The target is P53 and DNA damage-regulated protein 1, an animal protein, and its partner here is a 94-residue helical minibinder.

Target sequence: MSRDTQFILRHLGELEQLAEEVLADKEQIVDLDRTRNGNREGLRSLIRQNRQSKPGQSKSWVCFGDMFIKLPGPTAQAMIEQDQEKLTEEIDRLHKELKPKVAKLRDMEGQKEAKGFDLTALSSDEMKAVGR

Starting binder: SDSEEKRRFAREFESLLDALDKAKKSEEIAKILEELIKLAKEFMEENPSKAAAYLYERAKELLRMIRRGRKISRTELYMLAFFLRIFVAALENE

The predicted pose of the binder on its target:
Amino acid sequence: MSRDTQFILRHLGELEQLAEEVLADKEQIVDLDRTRNGNREGLRSLIRQNRQSKPGQSKSWVCFGDMFIKLPGPTAQAMIEQDQEKLTEEIDRLHKELKPKVAKLRDMEGQKEAKGFDLTALSSDEMKAVGR
Amino acid sequence: SDSEEKRRFAREFESLLDALDKAKKSEEIAKILEELIKLAKEFMEENPSKAAAYLYERAKELLRMIRRGRKISRTELYMLAFFLRIFVAALENE
Repeated sequence: MSRDTQFILRHLGELEQLAEEVLADKEQIVDLDRTRNGNREGLRSLIRQNRQSKPGQSKSWVCFGDMFIKLPGPTAQAMIEQDQEKLTEEIDRLHKELKPKVAKLRDMEGQKEAKGFDLTALSSDEMKAVGR
Repeated sequence: SDSEEKRRFAREFESLLDALDKAKKSEEIAKILEELIKLAKEFMEENPSKAAAYLYERAKELLRMIRRGRKISRTELYMLAFFLRIFVAALENE
């Protein structure tokens, strides 16, 4: 296998791996955002319920998967509010980490097109003769 | 007393939660998961708990992924941390 062929195959493999990382990161951001949106809806209901009860007399079931944990209503509210902050922080962090990966992916895709253009540059005269 | 024992467990679980929130590398996370698994098992021996069993099984699954060299799902790690936080709060309010 020629050195140029080995370089091209290595480059394509690195490109595929980076693309998979970008897609995985985007999917994680979407999943976390869905969780944050769902919590927001549940929080509105919990706030209403807590307003209708005295603190310490309101109890709430917090569901996670198929597990239920009973907590005082104000405690559950405070924990979900803290959770919303942590979700926002994690989503922001993933966006910041994603930015350079997307930029690197675009650069590597540009290098792929430039190498393809260089390879077809020797055949450009042939294509002009045909495509005129 | 049973309440005092549960509060001791809650402090130990909370310490692991704090470490998990700060961990950045898979090796650090794996060590914390090993400790969490051990603590959850010790807790269940004295305090039967579906919540502790769930924590135990989720931590084992994440640790298995790390040991096989697979990429950790940040969503699953986040969900484990959140569940652990809820679990600690429940212990403290018993």

The target's site has two parts. Strands and a loop, running from V62 to L71, offer mostly hydrophobic side chains. Beside them, helices mix nonpolar L32, M79 and L87 with charged D83, K86, E90 and R93. The binder meets this surface mainly with its third and fourth helices.

Every structure and binding effect here comes from computation, not measurement. Each variant carries mutations in the binder and is compared with the running best, initially the starting design.

## Variant 1

Is the variant with Y54->D, R74->Q and F83->S worse at binding than the running best?

Prediction: Yes, worse, and it has no reliable pose. Binder Y54 and F83 both lie against target F64, while binder R74 forms a salt bridge with target E90. Smaller polar side chains probably give up both the hydrophobic cover and the charge pair.

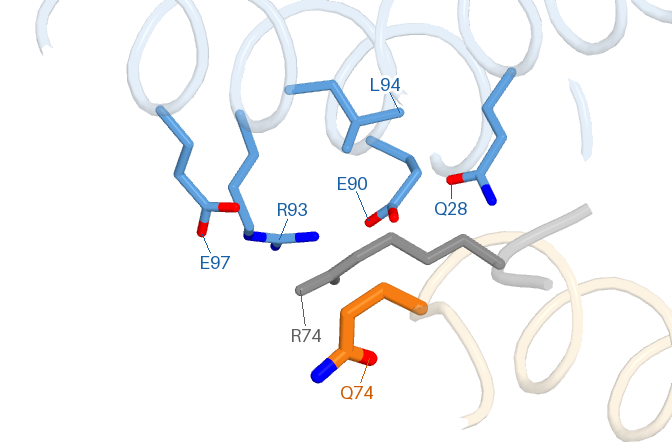
R74->Q near target Q28, E90 and R93, with the old side chain gray, the new one orange and target residues blue. Dashes in these pictures mark polar contacts in a single prediction; the text goes by what most predictions agree on, which may be fewer bonds.

## Variant 2

Do Y54->W, R85->L and A90->G improve on the running best for binding the target?

Prediction: No, they are a large step backward, with no dependable pose to explain why. Binder R85 originally rests on target M79 and K86, and A90 grazes target I69 and L71. Glycine may loosen the fourth helix, while tryptophan may crowd target F64 and M67.

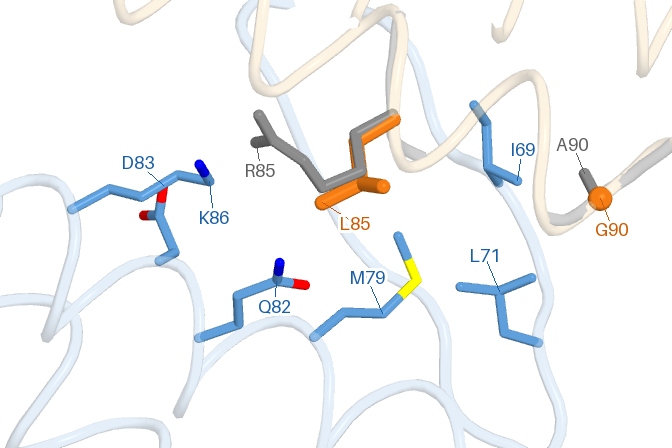
R85->L and A90->G near target I69, L71, M79 and K86, with the variant laid onto the earlier pose.

## Variant 3

True or false: Y54->Q, Y78->F and I86->L would cost the binder some of its binding.

Prediction: False; it gains a great deal. Binder Q54 leaves target F64, keeps M67 and hydrogen-bonds to the backbone of target F68. A strand's exposed backbone is a natural partner for an amide.

Binder F78, lacking the hydroxyl, gives up a hydrogen bond to target D83 and settles against target K86, L87 and E90. Binder L86 adds target V62 to the old contacts with I69, L71 and M79. The credit cannot be divided, and all three mutations pass into the new running best.

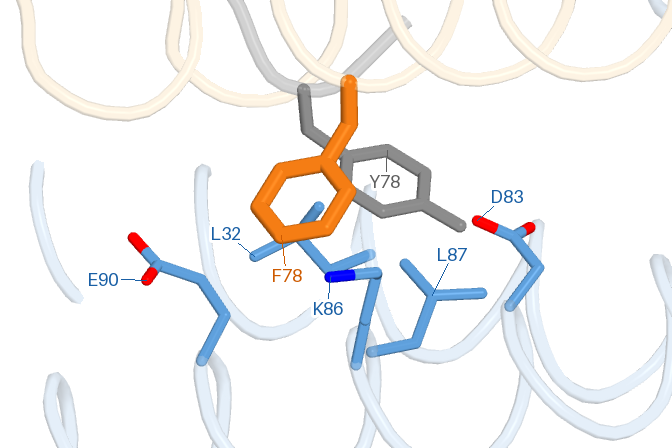
Y78->F among target L32, D83, K86, L87 and E90.

## Variant 4

Does affinity rise or fall with F78->R, R85->Q and L86->I?

Prediction: It falls sharply. Binder R78 gains a salt bridge with target D83, but Q85 loses the one that R85 makes to the same residue. Binder I86 touches target F64 instead of V62. Moving the charge pair may not repay the loss of an aromatic ring.

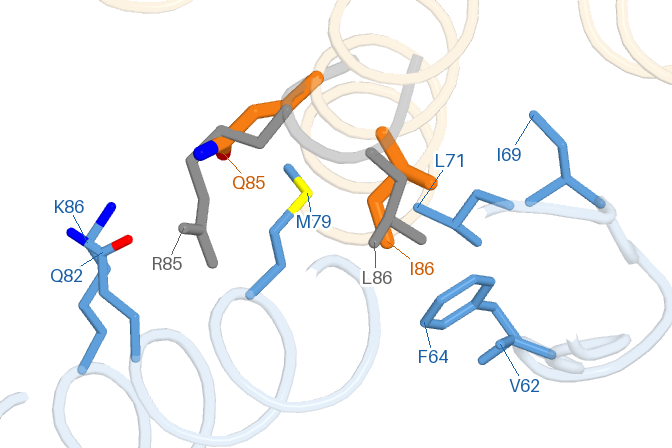
L86->I and R85->Q near target V62, F64, I69, M79 and K86.

## Variant 5

Can you tell me whether K50->L, A89->I and A90->P damage the interface?

Prediction: Yes, binding likely suffers badly, and no trustworthy pose emerges. In the running best, binder K50 touches target F68 and A89 touches target M79. Proline at 90 is a plausible culprit, since it cannot donate the backbone hydrogen bond a helix needs.

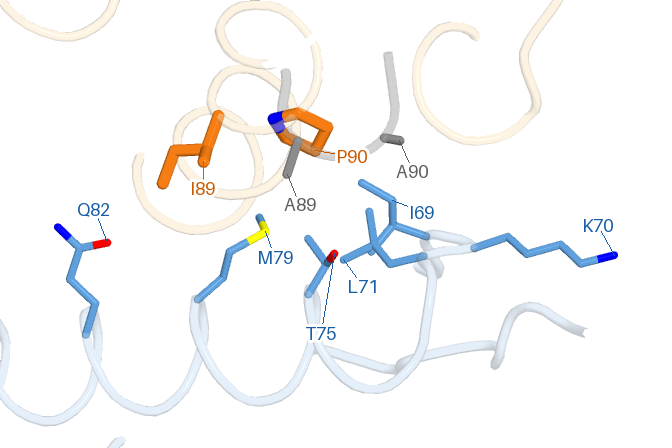
A89->I and A90->P near target I69, L71 and M79.

## Variant 6

Before I order Q54->H, R74->L and A90->I, do they hurt binding?

Prediction: Yes, severely. Binder L74 reaches target Q28, L32 and L94, and I90 meets target I69. But the salt bridge to target E90 is gone, and binder H54 lacks the hydrogen bond to target F68. The added hydrophobic contact apparently cannot make up for these polar links.

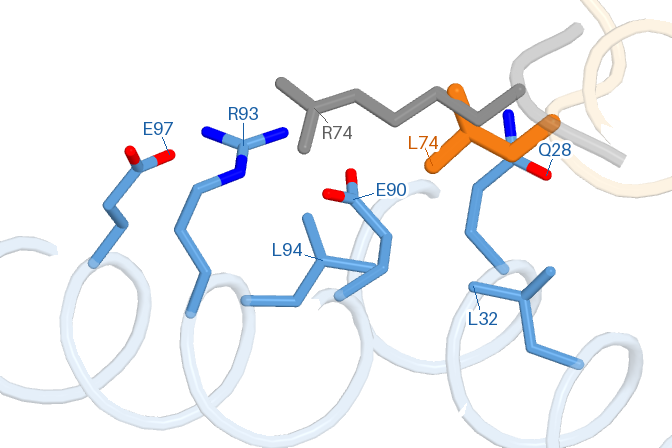
R74->L among target Q28, L32, E90 and L94.

## Variant 7

Does the variant with R58->A, A90->I and N93->Y bind worse than the running best?

Prediction: Yes, far worse. Alanine is probably too short to replace binder R58 against target M67. The other mutations add bulk near target I69 and P72, but without a credible pose, crowding is only a guess.

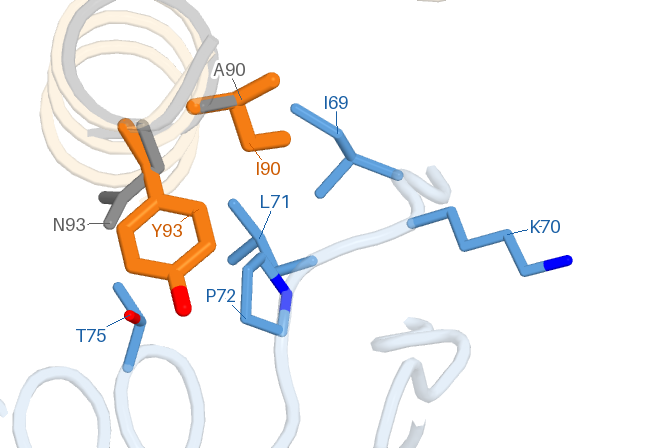
A90->I and N93->Y near target I69, L71 and P72, with the variant laid onto the earlier pose.

## Variant 8

Are R85->N, F87->M and A89->L an improvement for binding?

Prediction: No, they are a major setback, and the pose is uncertain. Binder F87 and A89 normally touch target I69 and M79, respectively. Short, neutral asparagine cannot reproduce the salt bridge from binder R85 to target D83, which may contribute.

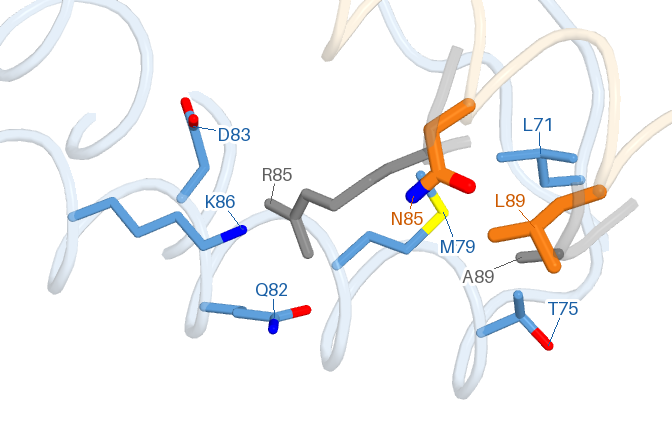
R85->N and A89->L near target M79, D83 and K86.

## Variant 9

True or false: Q54->Y, I66->V and F83->K would weaken binding.

Prediction: True, binding is lost. Binder F83 covers target M67, F68 and I69, whereas lysine, a poor match for nonpolar surface, keeps only M67. Binder Y54 touches target D66 and M67 but drops the backbone hydrogen bond. Binder position 66 has no lasting target contact either way.

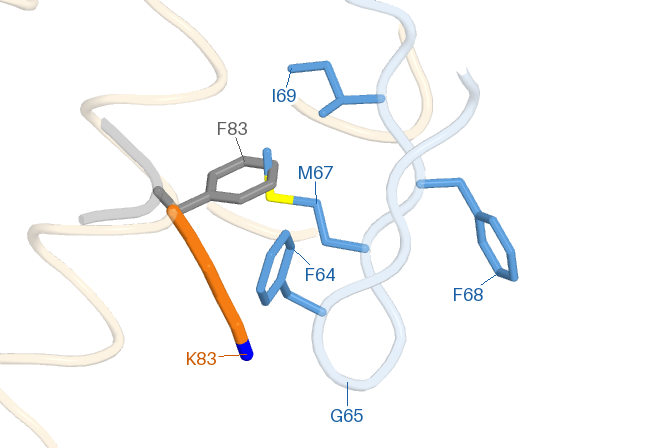
F83->K beside target F64, M67, F68 and I69.

## Variant 10

Does the binder gain or lose affinity with R74->M, F78->Y and F82->I?

Prediction: It loses affinity. Binder M74 touches target D31 in place of the E90 salt bridge, and Y78 shifts toward target L32 and T35, hydrogen-bonding to Q28. Binder F82 spans target F64, M79, I80 and D83, but isoleucine reaches only F64, suggesting that a ring fills this space better.

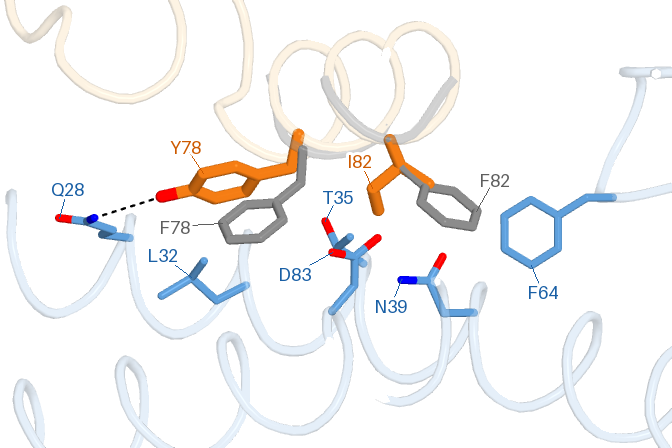
F78->Y and F82->I near target Q28, L32, F64 and D83, with the old binder laid onto the new pose.

## Variant 11

Would K50->E, L55->K and T75->I harm the interface?

Prediction: Yes, binding likely drops steeply, and no convincing pose remains. Binder K50 touches target F68, while L55 only brushes target M67, and T75 the target helix around D31. These modest contacts do not explain so large a loss.

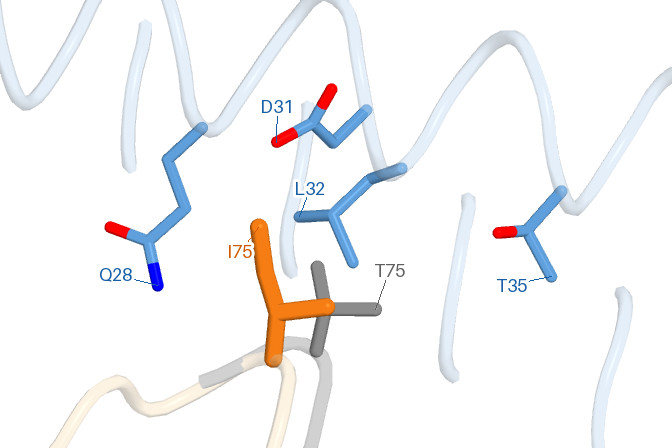
T75->I near target Q28, D31, L32 and T35.

## Variant 12

Before L55->S, T75->N and A89->L go on the order sheet, do they hurt binding?

Prediction: No, they are essentially neutral, and the running best stays. Binder S55 sits clear of the target, N75 hydrogen-bonds to target T35, and L89 keeps target M79. Binder Q54 switches its backbone partner from target F68 to D66. A new hydrogen bond, then, need not bring a net gain.

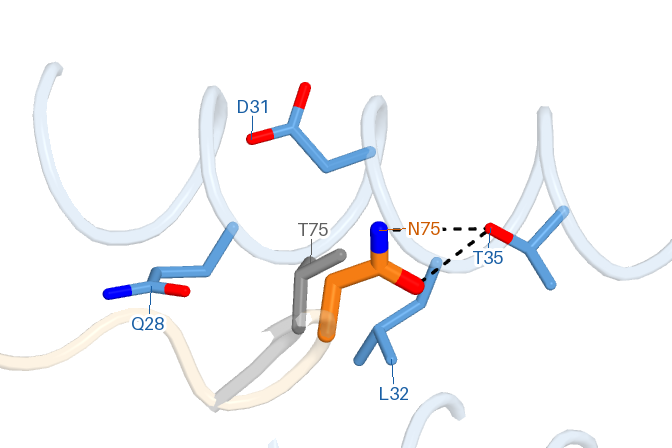
T75->N near target D31, L32 and T35.

## Variant 13

Is the variant with F78->H, F87->L and A90->V worse at binding than the running best?

Prediction: No, it is better, and all three mutations enter the new running best. Binder H78 keeps a ring against target L87 and adds a hydrogen bond to target D83, which seems to suit this partly polar spot. Binder L87 retains target I69, and V90 now presses on it too. No mutation can claim the gain alone.

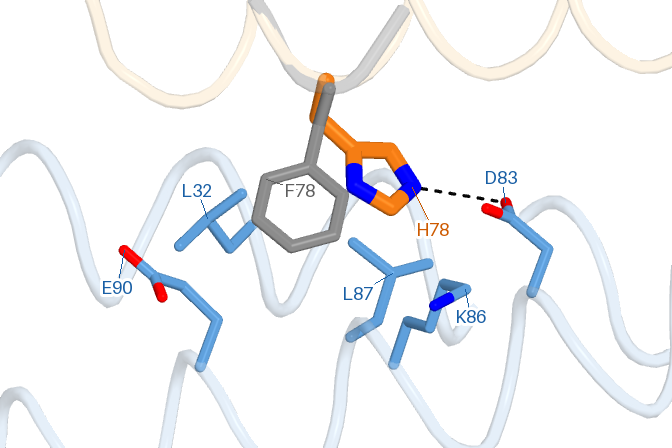
F78->H among target D83, K86, L87 and E90.

## Variant 14

Do K50->P, F82->L and F83->K improve binding?

Prediction: No, they set it far back. Binder L82 loses target M79 and I80. Binder K83 forms a salt bridge with target D66 but abandons F64, F68 and I69, probably a poor trade. Binder position 50 makes no regular contact before or after, though proline may disturb its helix.

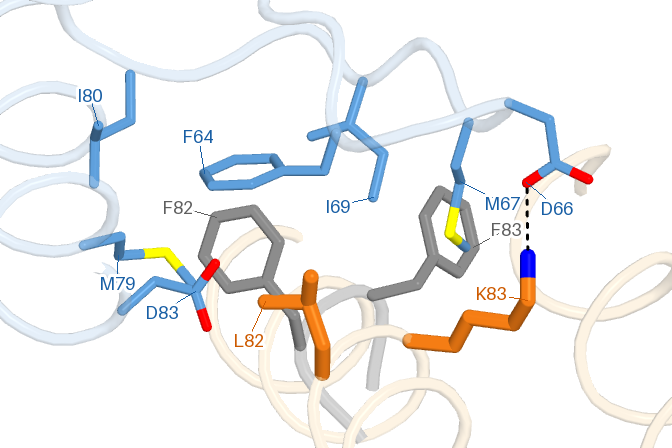
F82->L and F83->K near target F64, D66, I69, M79 and I80.

## Variant 15

True or false: D21->E, H78->F and F83->K would cost the binder some binding.

Prediction: True, and the loss is large. Binder position 21 stays off the target, and F78 cannot hydrogen-bond to target D83. Binder K83 again trades hydrophobic cover for target D66, while binder Q54 lets go of target F68.

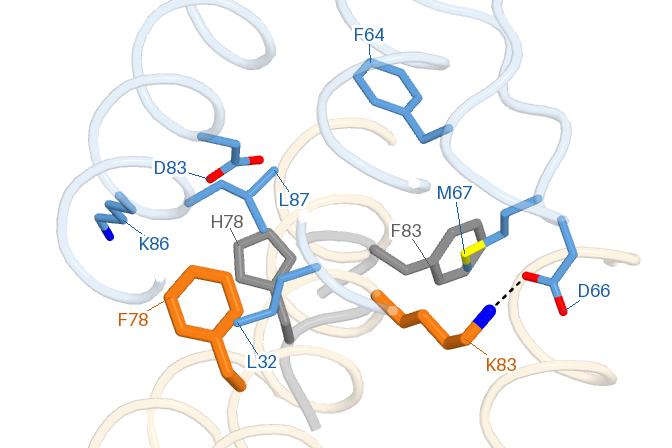
H78->F and F83->K near target F64, D66, D83 and L87.

## Variant 16

Is affinity gained or lost with A51->Q, H78->F and F83->K?

Prediction: Much is lost. Binder Q51 adds target M67 to its I69 contact, but the hydrogen bond at binder 78 and most packing at binder 83 disappear again. Because F78 served in an earlier running best, K83 is the stronger suspect, though it is never tested alone.

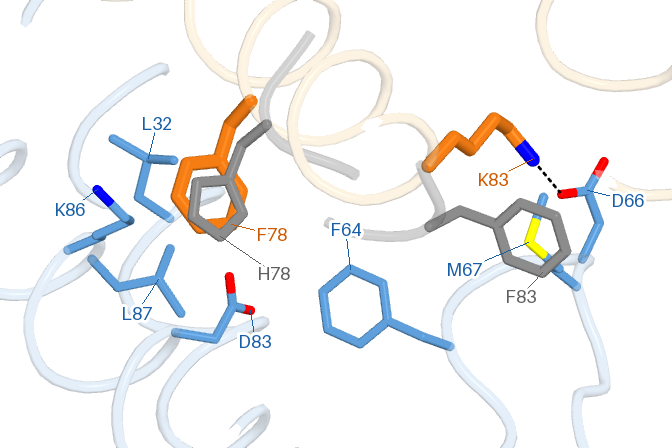
H78->F and F83->K beside target D66, M67, D83 and K86.

## Variant 17

Can you tell me whether Q54->Y, M79->Y and F83->W damage the interface?

Prediction: Yes, binding likely suffers heavily. Binder Y79 keeps target F64 and adds T35. Binder W83 hydrogen-bonds to the backbone of target F64 but loses F68 and I69, and binder Y54 also loses target F68. Larger rings may simply fit this surface less well.

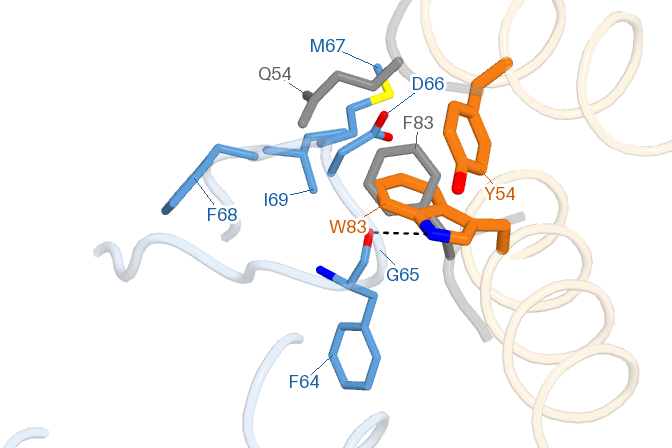
F83->W and Q54->Y beside target F64, M67, F68 and I69.

## What the target wants

Variant 13 is the best design overall, with a confidently modelled interface and far better predicted binding than the start. It carries Y54->Q, Y78->H, I86->L, F87->L and A90->V.

Final binder: SDSEEKRRFAREFESLLDALDKAKKSEEIAKILEELIKLAKEFMEENPSKAAAQLYERAKELLRMIRRGRKISRTELHMLAFFLRLLVAVLENE

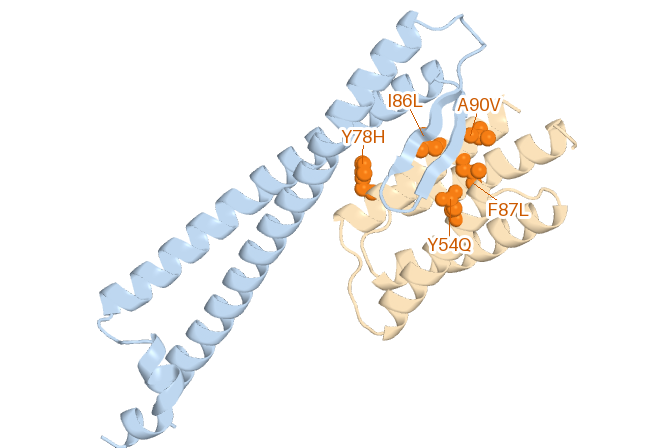
The final complex, with the target pale blue, the binder pale orange and side chains that differ from the start as orange spheres.

The predictions favor a hydrophobic face on the binder's fourth helix. Phenylalanines at binder 82 and 83 cover target F64 and its neighbors, while leucines at 86 and 87 and valine at 90 gather around target I69.

Around that core, they favor well-placed polar groups: glutamine at binder 54 for the target's strand backbone, histidine at 78 for target D83, and arginine at 74 for target E90. Arginines at binder 58 and 85 also look worth keeping, while 55, 75 and 89 tolerate some change.

Since the mutations always come in groups, the cautions are inferences. The predictions weigh against proline or glycine in the contact helices, smaller side chains at binder 82, and lysine, serine or tryptophan at binder 83, even when the replacement offers a new salt bridge or hydrogen bond.